The target was a response regulator receiver protein from Myxococcia, possibly one domain of a longer chain. Its site was a mostly helical surface bearing acidic and hydrophobic side chains.

Target sequence: MKSHRVLIVEDDLEIRESLLEILEDQGYEAVGAENGLEALDRLRGPGPQPCLIFLDLMMPRMDGRAFRQEQLRTPELASIPVVVISAFRDLTPIAQEMKAVGLLEKPFQLQEFVSITRRHCPEVTASH

Starting nanobody, numbered sequentially rather than by an antibody scheme: QVQLQESGGGLVQAGGSLRLSCAKSGRTRGFTRVGWFRQAPGKEREFVAAILLLFDETNYADSVKGRFTILRDKGMNTAYLQMNSLEPEDTAVYYCAAKRRESGPGSSIIFWGQGTQVTVSS

Folding the sequences together gives this model.
Amino acid sequence: MKSHRVLIVEDDLEIRESLLEILEDQGYEAVGAENGLEALDRLRGPGPQPCLIFLDLMMPRMDGRAFRQEQLRTPELASIPVVVISAFRDLTPIAQEMKAVGLLEKPFQLQEFVSITRRHCPEVTASH
Amino acid sequence: QVQLQESGGGLVQAGGSLRLSCAKSGRTRGFTRVGWFRQAPGKEREFVAAILLLFDETNYADSVKGRFTILRDKGMNTAYLQMNSLEPEDTAVYYCAAKRRESGPGSSIIFWGQGTQVTVSS
């Protein structure tokens, strides 16, 4: 059975927990990381690779740019699509630099988050 | 560790209004949803309204749409239920509920308040 795992990389507890709960409500396996190092540990750990990573650029430790650079350097991880989350007004240069498949500017709408997830990580309900 | 306290219940005539409050105290970080349920005598507890805190998205039971509004005060850890156009069938004990992950994935639990009585007379 194919796993529909989504990784949320976000240091803010309430944002991270809320996004994880929404993903679980939609039928995804949701995994969180509060910084880039934990995100890499999750990706190198047991279980299937995520179908999608949401990456917040506003993290105070290893920032999202450093995580994405390491991911892209690592052949087994480089193909996992990344959606960037940011509070910056102009996200287009950031998305291009990160080679992201999408962007969410904070504050974003619930339906934006759900729609972009479904676009890059197919729905669970029909897969057996 | 966390306590939910409802207030604002009471007796009101049909067509009237009440505003319930739910204050969270203790370890109040990490909640994802707050909502209201109600239980009339001899009936099962039923959903009334909820708000998803990150997005301020609300949803309501069909029986209360257009009459009830869920609100929150971010700075005071308080949620409200504004109840307008009350009918006798709205008579129930109203419970505040809040959802938080306690540890690890899939570990969300619901915390309940003690309830507040709302009685709507004809």

All structures and outcomes here were computed from models of the interface, not measured. Each mutant was built on the current lead, initially the starting nanobody, and compared with it.

Phe31→Leu/Phe55→Leu/Ser108→Arg ranked far lower. In CDR2, Phe55 had rested against the target's Leu19, Ile22, Phe108, Gln109 and Leu110, while the other two residues had no stable contact. The mutant could not be placed reliably on the target, and no single replacement could be blamed.

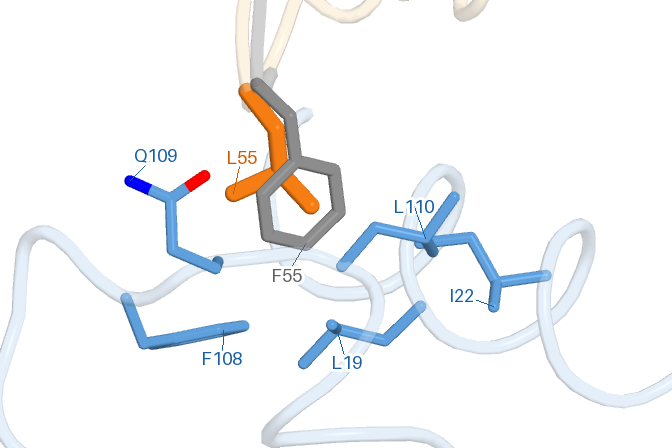
Phe55→Leu, old side chain gray and new orange, with target Leu19, Ile22, Phe108 and Leu110 in blue. These views use one predicted model apiece and draw its polar contacts as dashes; some don't hold up in repeat predictions, and the text doesn't count them.

With Arg33→His/Leu54→Gly/Phe55→Leu, predicted affinity rose, and this mutant became the current lead. In CDR1, His33 traded arginine's salt bridges to target Glu21 and Asp25 for a hydrogen bond to Glu21. Gly54 gave up leucine's packing but hydrogen-bonded through its backbone to target Ser18, and Leu55 kept only target Phe108 and Leu110. Neighbouring Leu52 and Leu53 gained contacts, so smaller side chains may have let CDR2 settle closer, although the replacements were not separated.

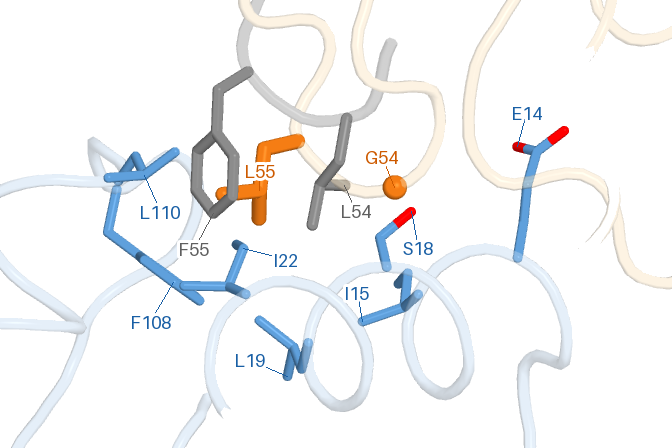
Leu54→Gly and Phe55→Leu near target Ser18, Phe108 and Leu110.

Gly54→Ala was expected to hurt badly. Glycine's backbone had bonded to target Ser18, whereas alanine gave no dependable binding geometry. An approach that close probably left no room for a methyl group.

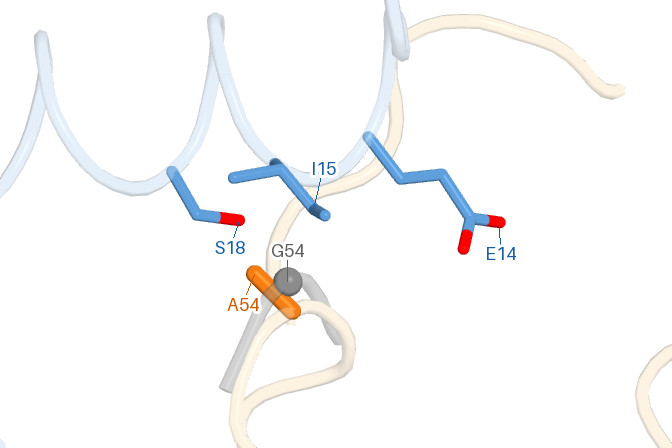
Gly54→Ala beside target Glu14, Ile15 and Ser18.

Thr32→Leu sharply lowered predicted affinity. Leucine still lay against target Glu17 and Glu21 but lacked the hydroxyl to hydrogen-bond with Glu21, and the binder's Leu52 lost touch with target Ile22. A small polar residue seemed better suited to this CDR1 position between carboxylates.

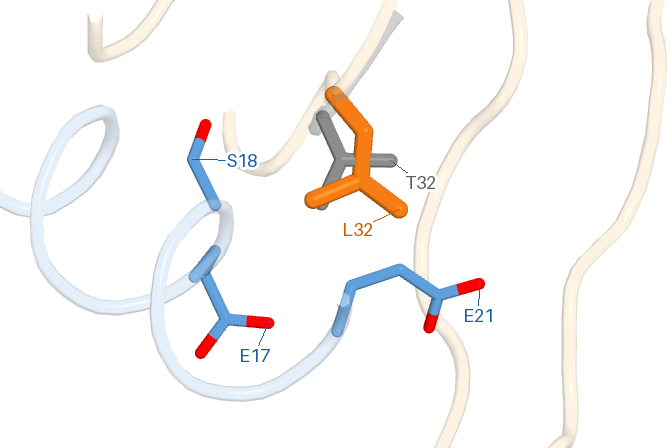
Thr32→Leu with target Glu17, Ser18 and Glu21.

Gly30→Leu/Leu53→Val/Gly106→Phe fell far below the current lead. Gly30 had grazed target Leu13 and Glu17, Leu53 had leaned on target Glu14, and Gly106 in CDR3 had no persistent partner. No credible complex emerged. Replacing two glycines with bulky residues may have distorted the loops, but the valine could also have contributed.

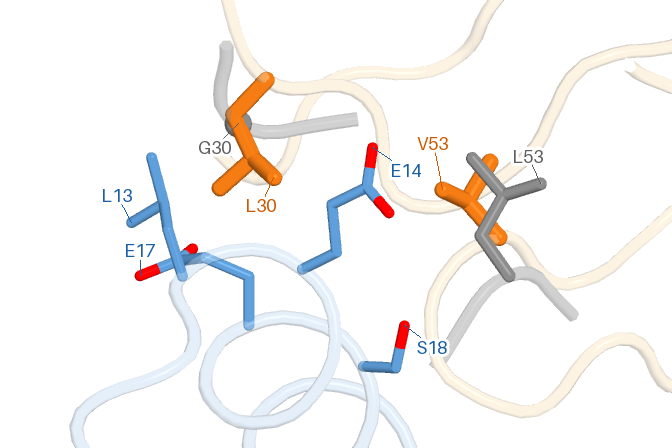
Gly30→Leu and Leu53→Val near target Leu13, Glu14 and Glu17.

Arg29→Phe/Ser103→Pro ranked higher and was carried forward. Phe29 in CDR1 met target Leu13, as arginine had, and Pro103 in CDR3 brushed target Glu24, where serine had made no lasting contact. New hydrogen bonds joined the binder's Gly104 backbone to target Glu24 and its Ser108 to target Glu21. Proline may have steadied the loop, though neither replacement was tested alone here.

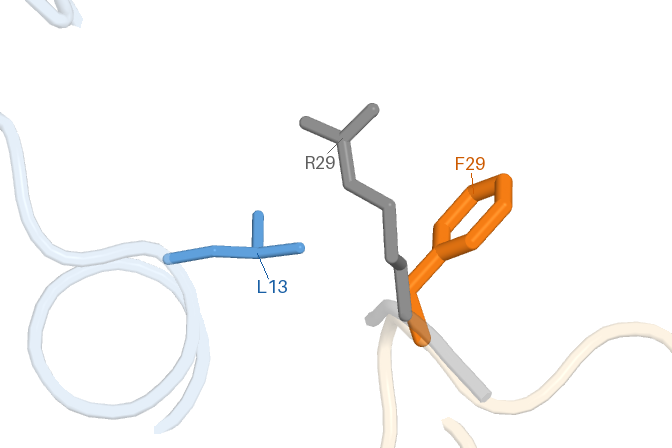
Arg29→Phe beside target Leu13.

Predicted affinity fell with Glu57→Asp. This CDR2 glutamate had hydrogen-bonded to the backbone of target Leu110, a residue that aspartate, one methylene shorter, scarcely reached. The bond from binder Ser108 to target Glu21 also disappeared. Since the charge was unchanged, length appeared to matter.

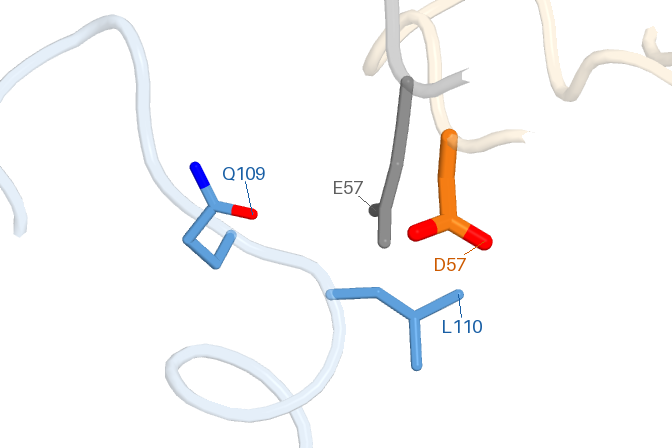
Glu57→Asp with target Gln109 and Leu110.

Gly30→Asp/Leu52→Ile/Gly54→Leu ranked much lower. In the current lead, Gly30 skimmed target Leu13 and Glu17, Leu52 touched target Leu110, and Gly54 bonded to target Ser18. The mutant's placement was too uncertain to assign contacts. Given the alanine result, Leu54 was a plausible cause, although the starting nanobody had accommodated it among different neighbours.

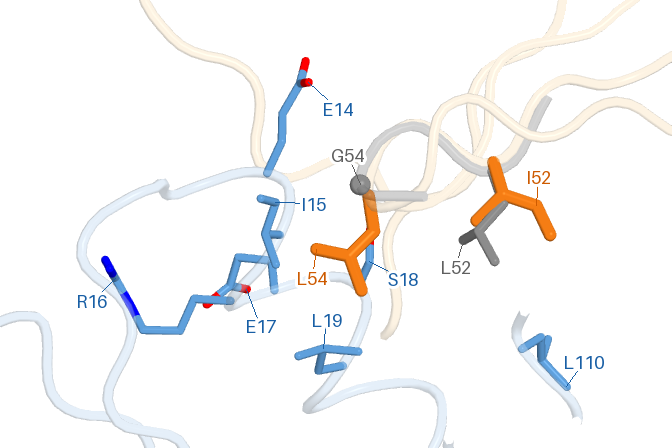
Gly54→Leu and Leu52→Ile, overlaid on the earlier design's pose, near target Ile15, Ser18 and Leu110.

Gly30→Tyr was expected to hurt. Tyrosine turned a glancing contact into packing against target Leu13 and Glu14, but the binder's Phe29 lost Leu13, its Arg101 stopped packing against target Glu17, and its Gly104 lost the bond to target Glu24. The ring apparently gained its place at the expense of other contacts.

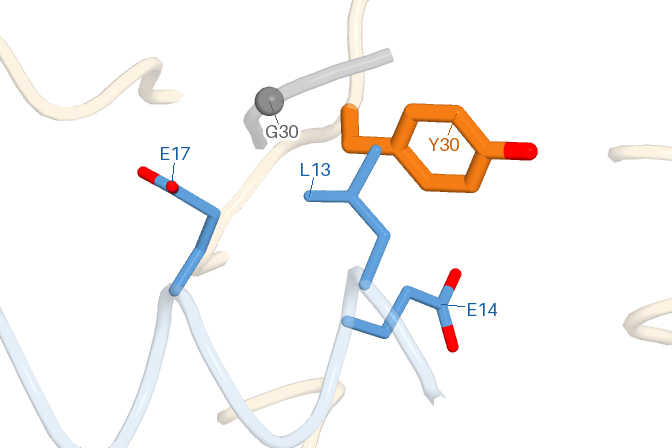
Gly30→Tyr among target Leu13, Glu14 and Glu17.

Pro103→Arg/Pro105→Arg left predicted affinity about level and was not kept. Both prolines had lightly touched target Glu24. Neither arginine found a steady partner, and the bond from binder Gly104 to Glu24 was lost. Positive charge merely near an acidic surface seemed to add little.

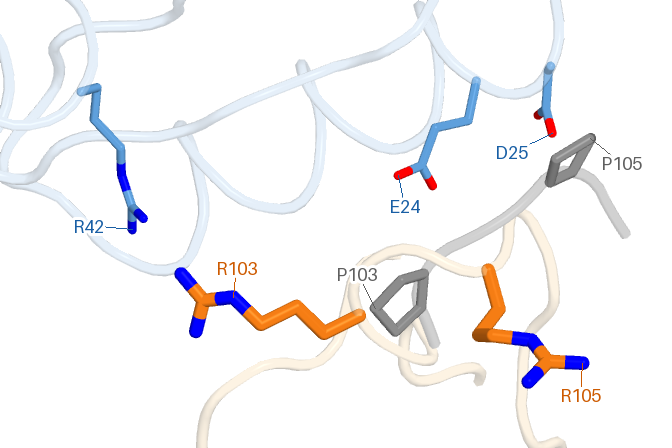
Pro103→Arg and Pro105→Arg with target Glu24, Asp25 and Arg42.

For Leu55→Thr/Pro103→Val, predicted affinity dropped steeply. Leu55 had covered target Phe108 and Leu110, Pro103 had just reached target Glu24, and the mutant had no well-defined bound position. Because Pro103 had already proved replaceable, the likelier cause was a short, polar threonine facing hydrophobic residues.

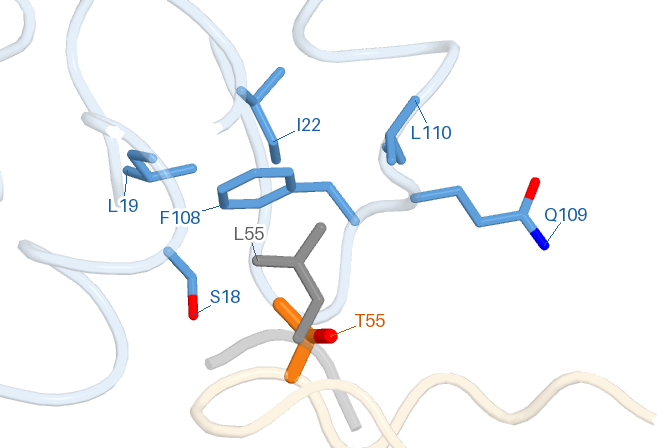
Leu55→Thr, overlaid on the earlier design's pose, near target Leu19, Phe108 and Leu110.

The reversion Leu55→Phe ranked far lower. The ring kept target Phe108 and Leu110 and added Ile15, Ser18 and Leu19, yet the hydrogen bonds from binder His33 to target Glu21 and from binder Glu57 to target Leu110 vanished. Its bulk may have shifted the binder enough to break polar contacts worth more than the extra packing.

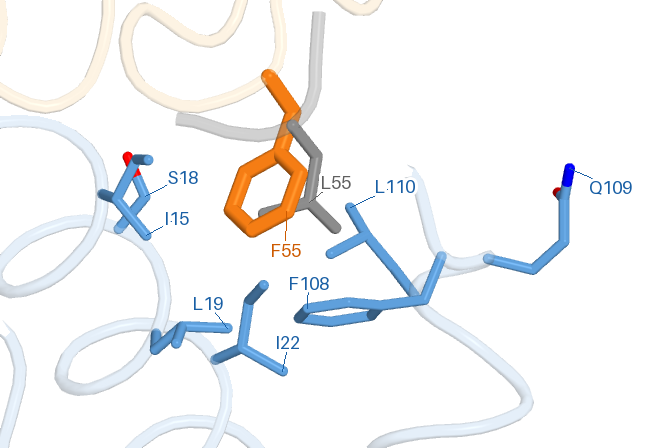
Leu55→Phe amid target Ile15, Ser18, Leu19, Phe108 and Leu110.

Ser108→Arg was expected to help, and the mutant became the current lead. Serine had hydrogen-bonded to target Glu21. Arginine lay along that residue and formed salt bridges with it, Glu24 and Asp25, although binder Gly104 lost its bond to Glu24. A long cationic side chain in CDR3 appeared well matched to acids clustered on adjacent helical turns. The same replacement had been part of the first mutant, showing how a poor combination can contain an edit that is useful in another setting.

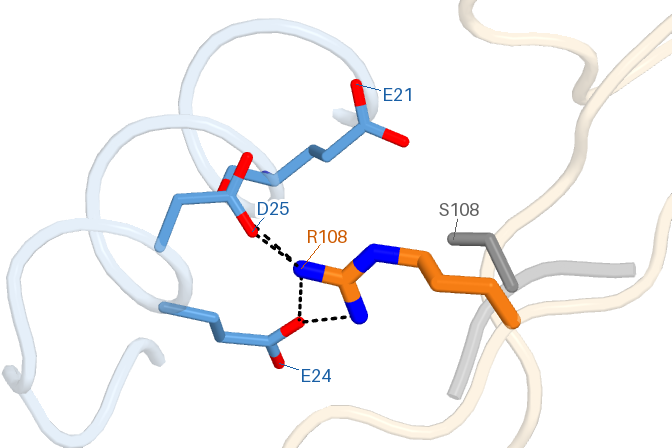
Ser108→Arg facing target Glu21, Glu24 and Asp25.

Phe29→Arg made no appreciable difference to the ranking, so phenylalanine stayed. Both residues rested on target Leu13, suggesting that arginine's aliphatic stem could serve as well as a ring.

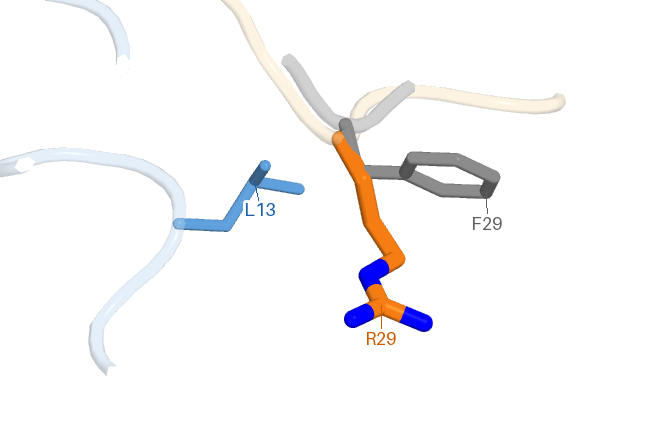
Phe29→Arg next to target Leu13.

Leu53→Tyr brought a large fall in predicted affinity. Both side chains lay against target Glu14 and no other interaction changed, so the contacts did not explain the loss.

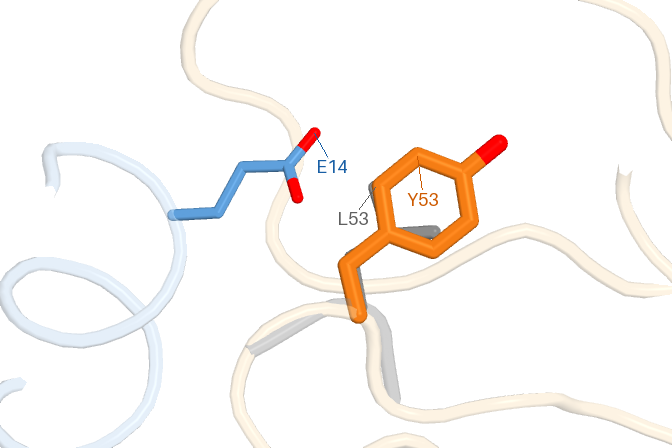
Leu53→Tyr beside target Glu14.

Leu55→Met ranked lower. Methionine retained target Phe108 and Leu110 and also reached Gln109. The contacts showed no obvious defect, but compact, branched leucine may have fitted better than a longer, more flexible chain.

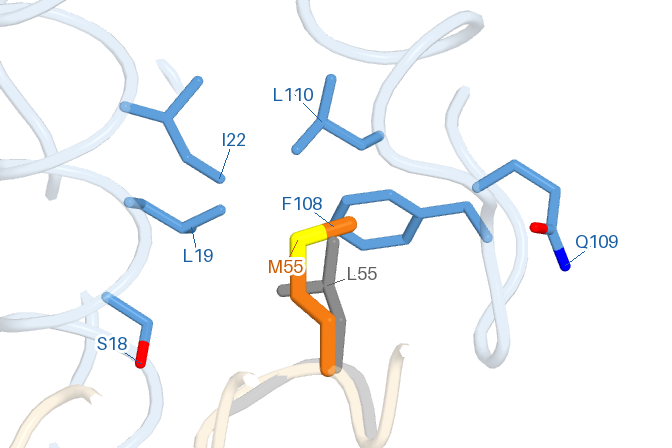
Leu55→Met with target Phe108, Gln109 and Leu110.

Gly54→Met was expected to hurt severely. Where glycine had bonded to target Ser18, methionine yielded no trustworthy complex. As with alanine, the remodelled CDR2 seemed to lack space for a side chain here.

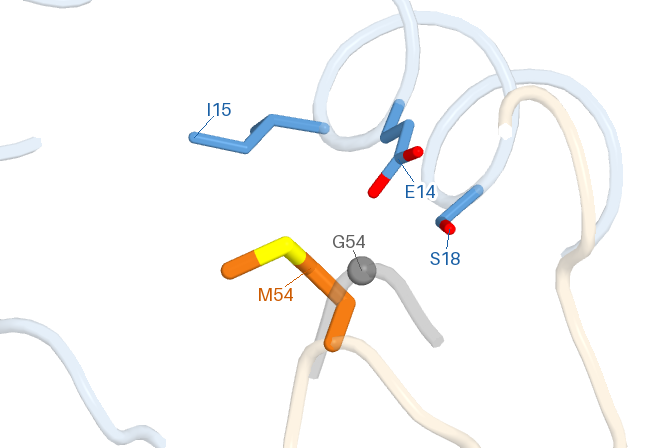
Gly54→Met near target Glu14, Ile15 and Ser18.

The best design overall carried Arg29→Phe/Arg33→His/Leu54→Gly/Phe55→Leu/Ser103→Pro/Ser108→Arg. It ranked far above the starting nanobody, and its interface was predicted with confidence.

Final sequence: QVQLQESGGGLVQAGGSLRLSCAKSGRTFGFTHVGWFRQAPGKEREFVAAILLGLDETNYADSVKGRFTILRDKGMNTAYLQMNSLEPEDTAVYYCAAKRREPGPGSRIIFWGQGTQVTVSS

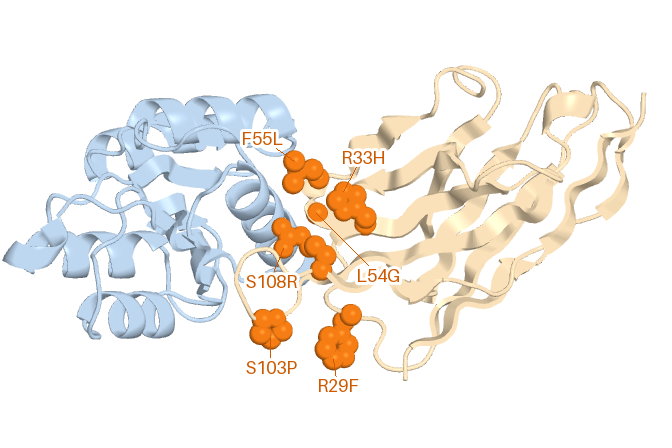
The final complex, with the target pale blue, the binder pale orange and side chains that differ from the start as orange spheres.

Against this target, the predictions favored a binder that met the acidic helix with well-placed cations and hydrogen-bond donors. The binder's Arg108 bridged target Glu21, Glu24 and Asp25, its Arg101 paired with target Glu17 and Glu24, and its Thr32 and His33 bonded to target Glu21. From the framework, Arg72 and Lys74 engaged target Glu14, with the lysine also reaching Asp12, though neither was varied.

In CDR2, the models preferred a close, compact fit: leucine at 53, glycine at 54 against target Ser18, leucine at 55 on target Phe108 and Leu110, and a glutamate at 57 long enough to reach the target backbone. Binder positions 29 and 103 appeared more tolerant. The changes to avoid were adding a side chain at 54 in this loop, placing aromatic bulk at 30, 53 or 55, and giving up hydrogen bonds at 32 or 57. Extra positive charge was favored where it reached a carboxylate, and brought no predicted gain where it did not.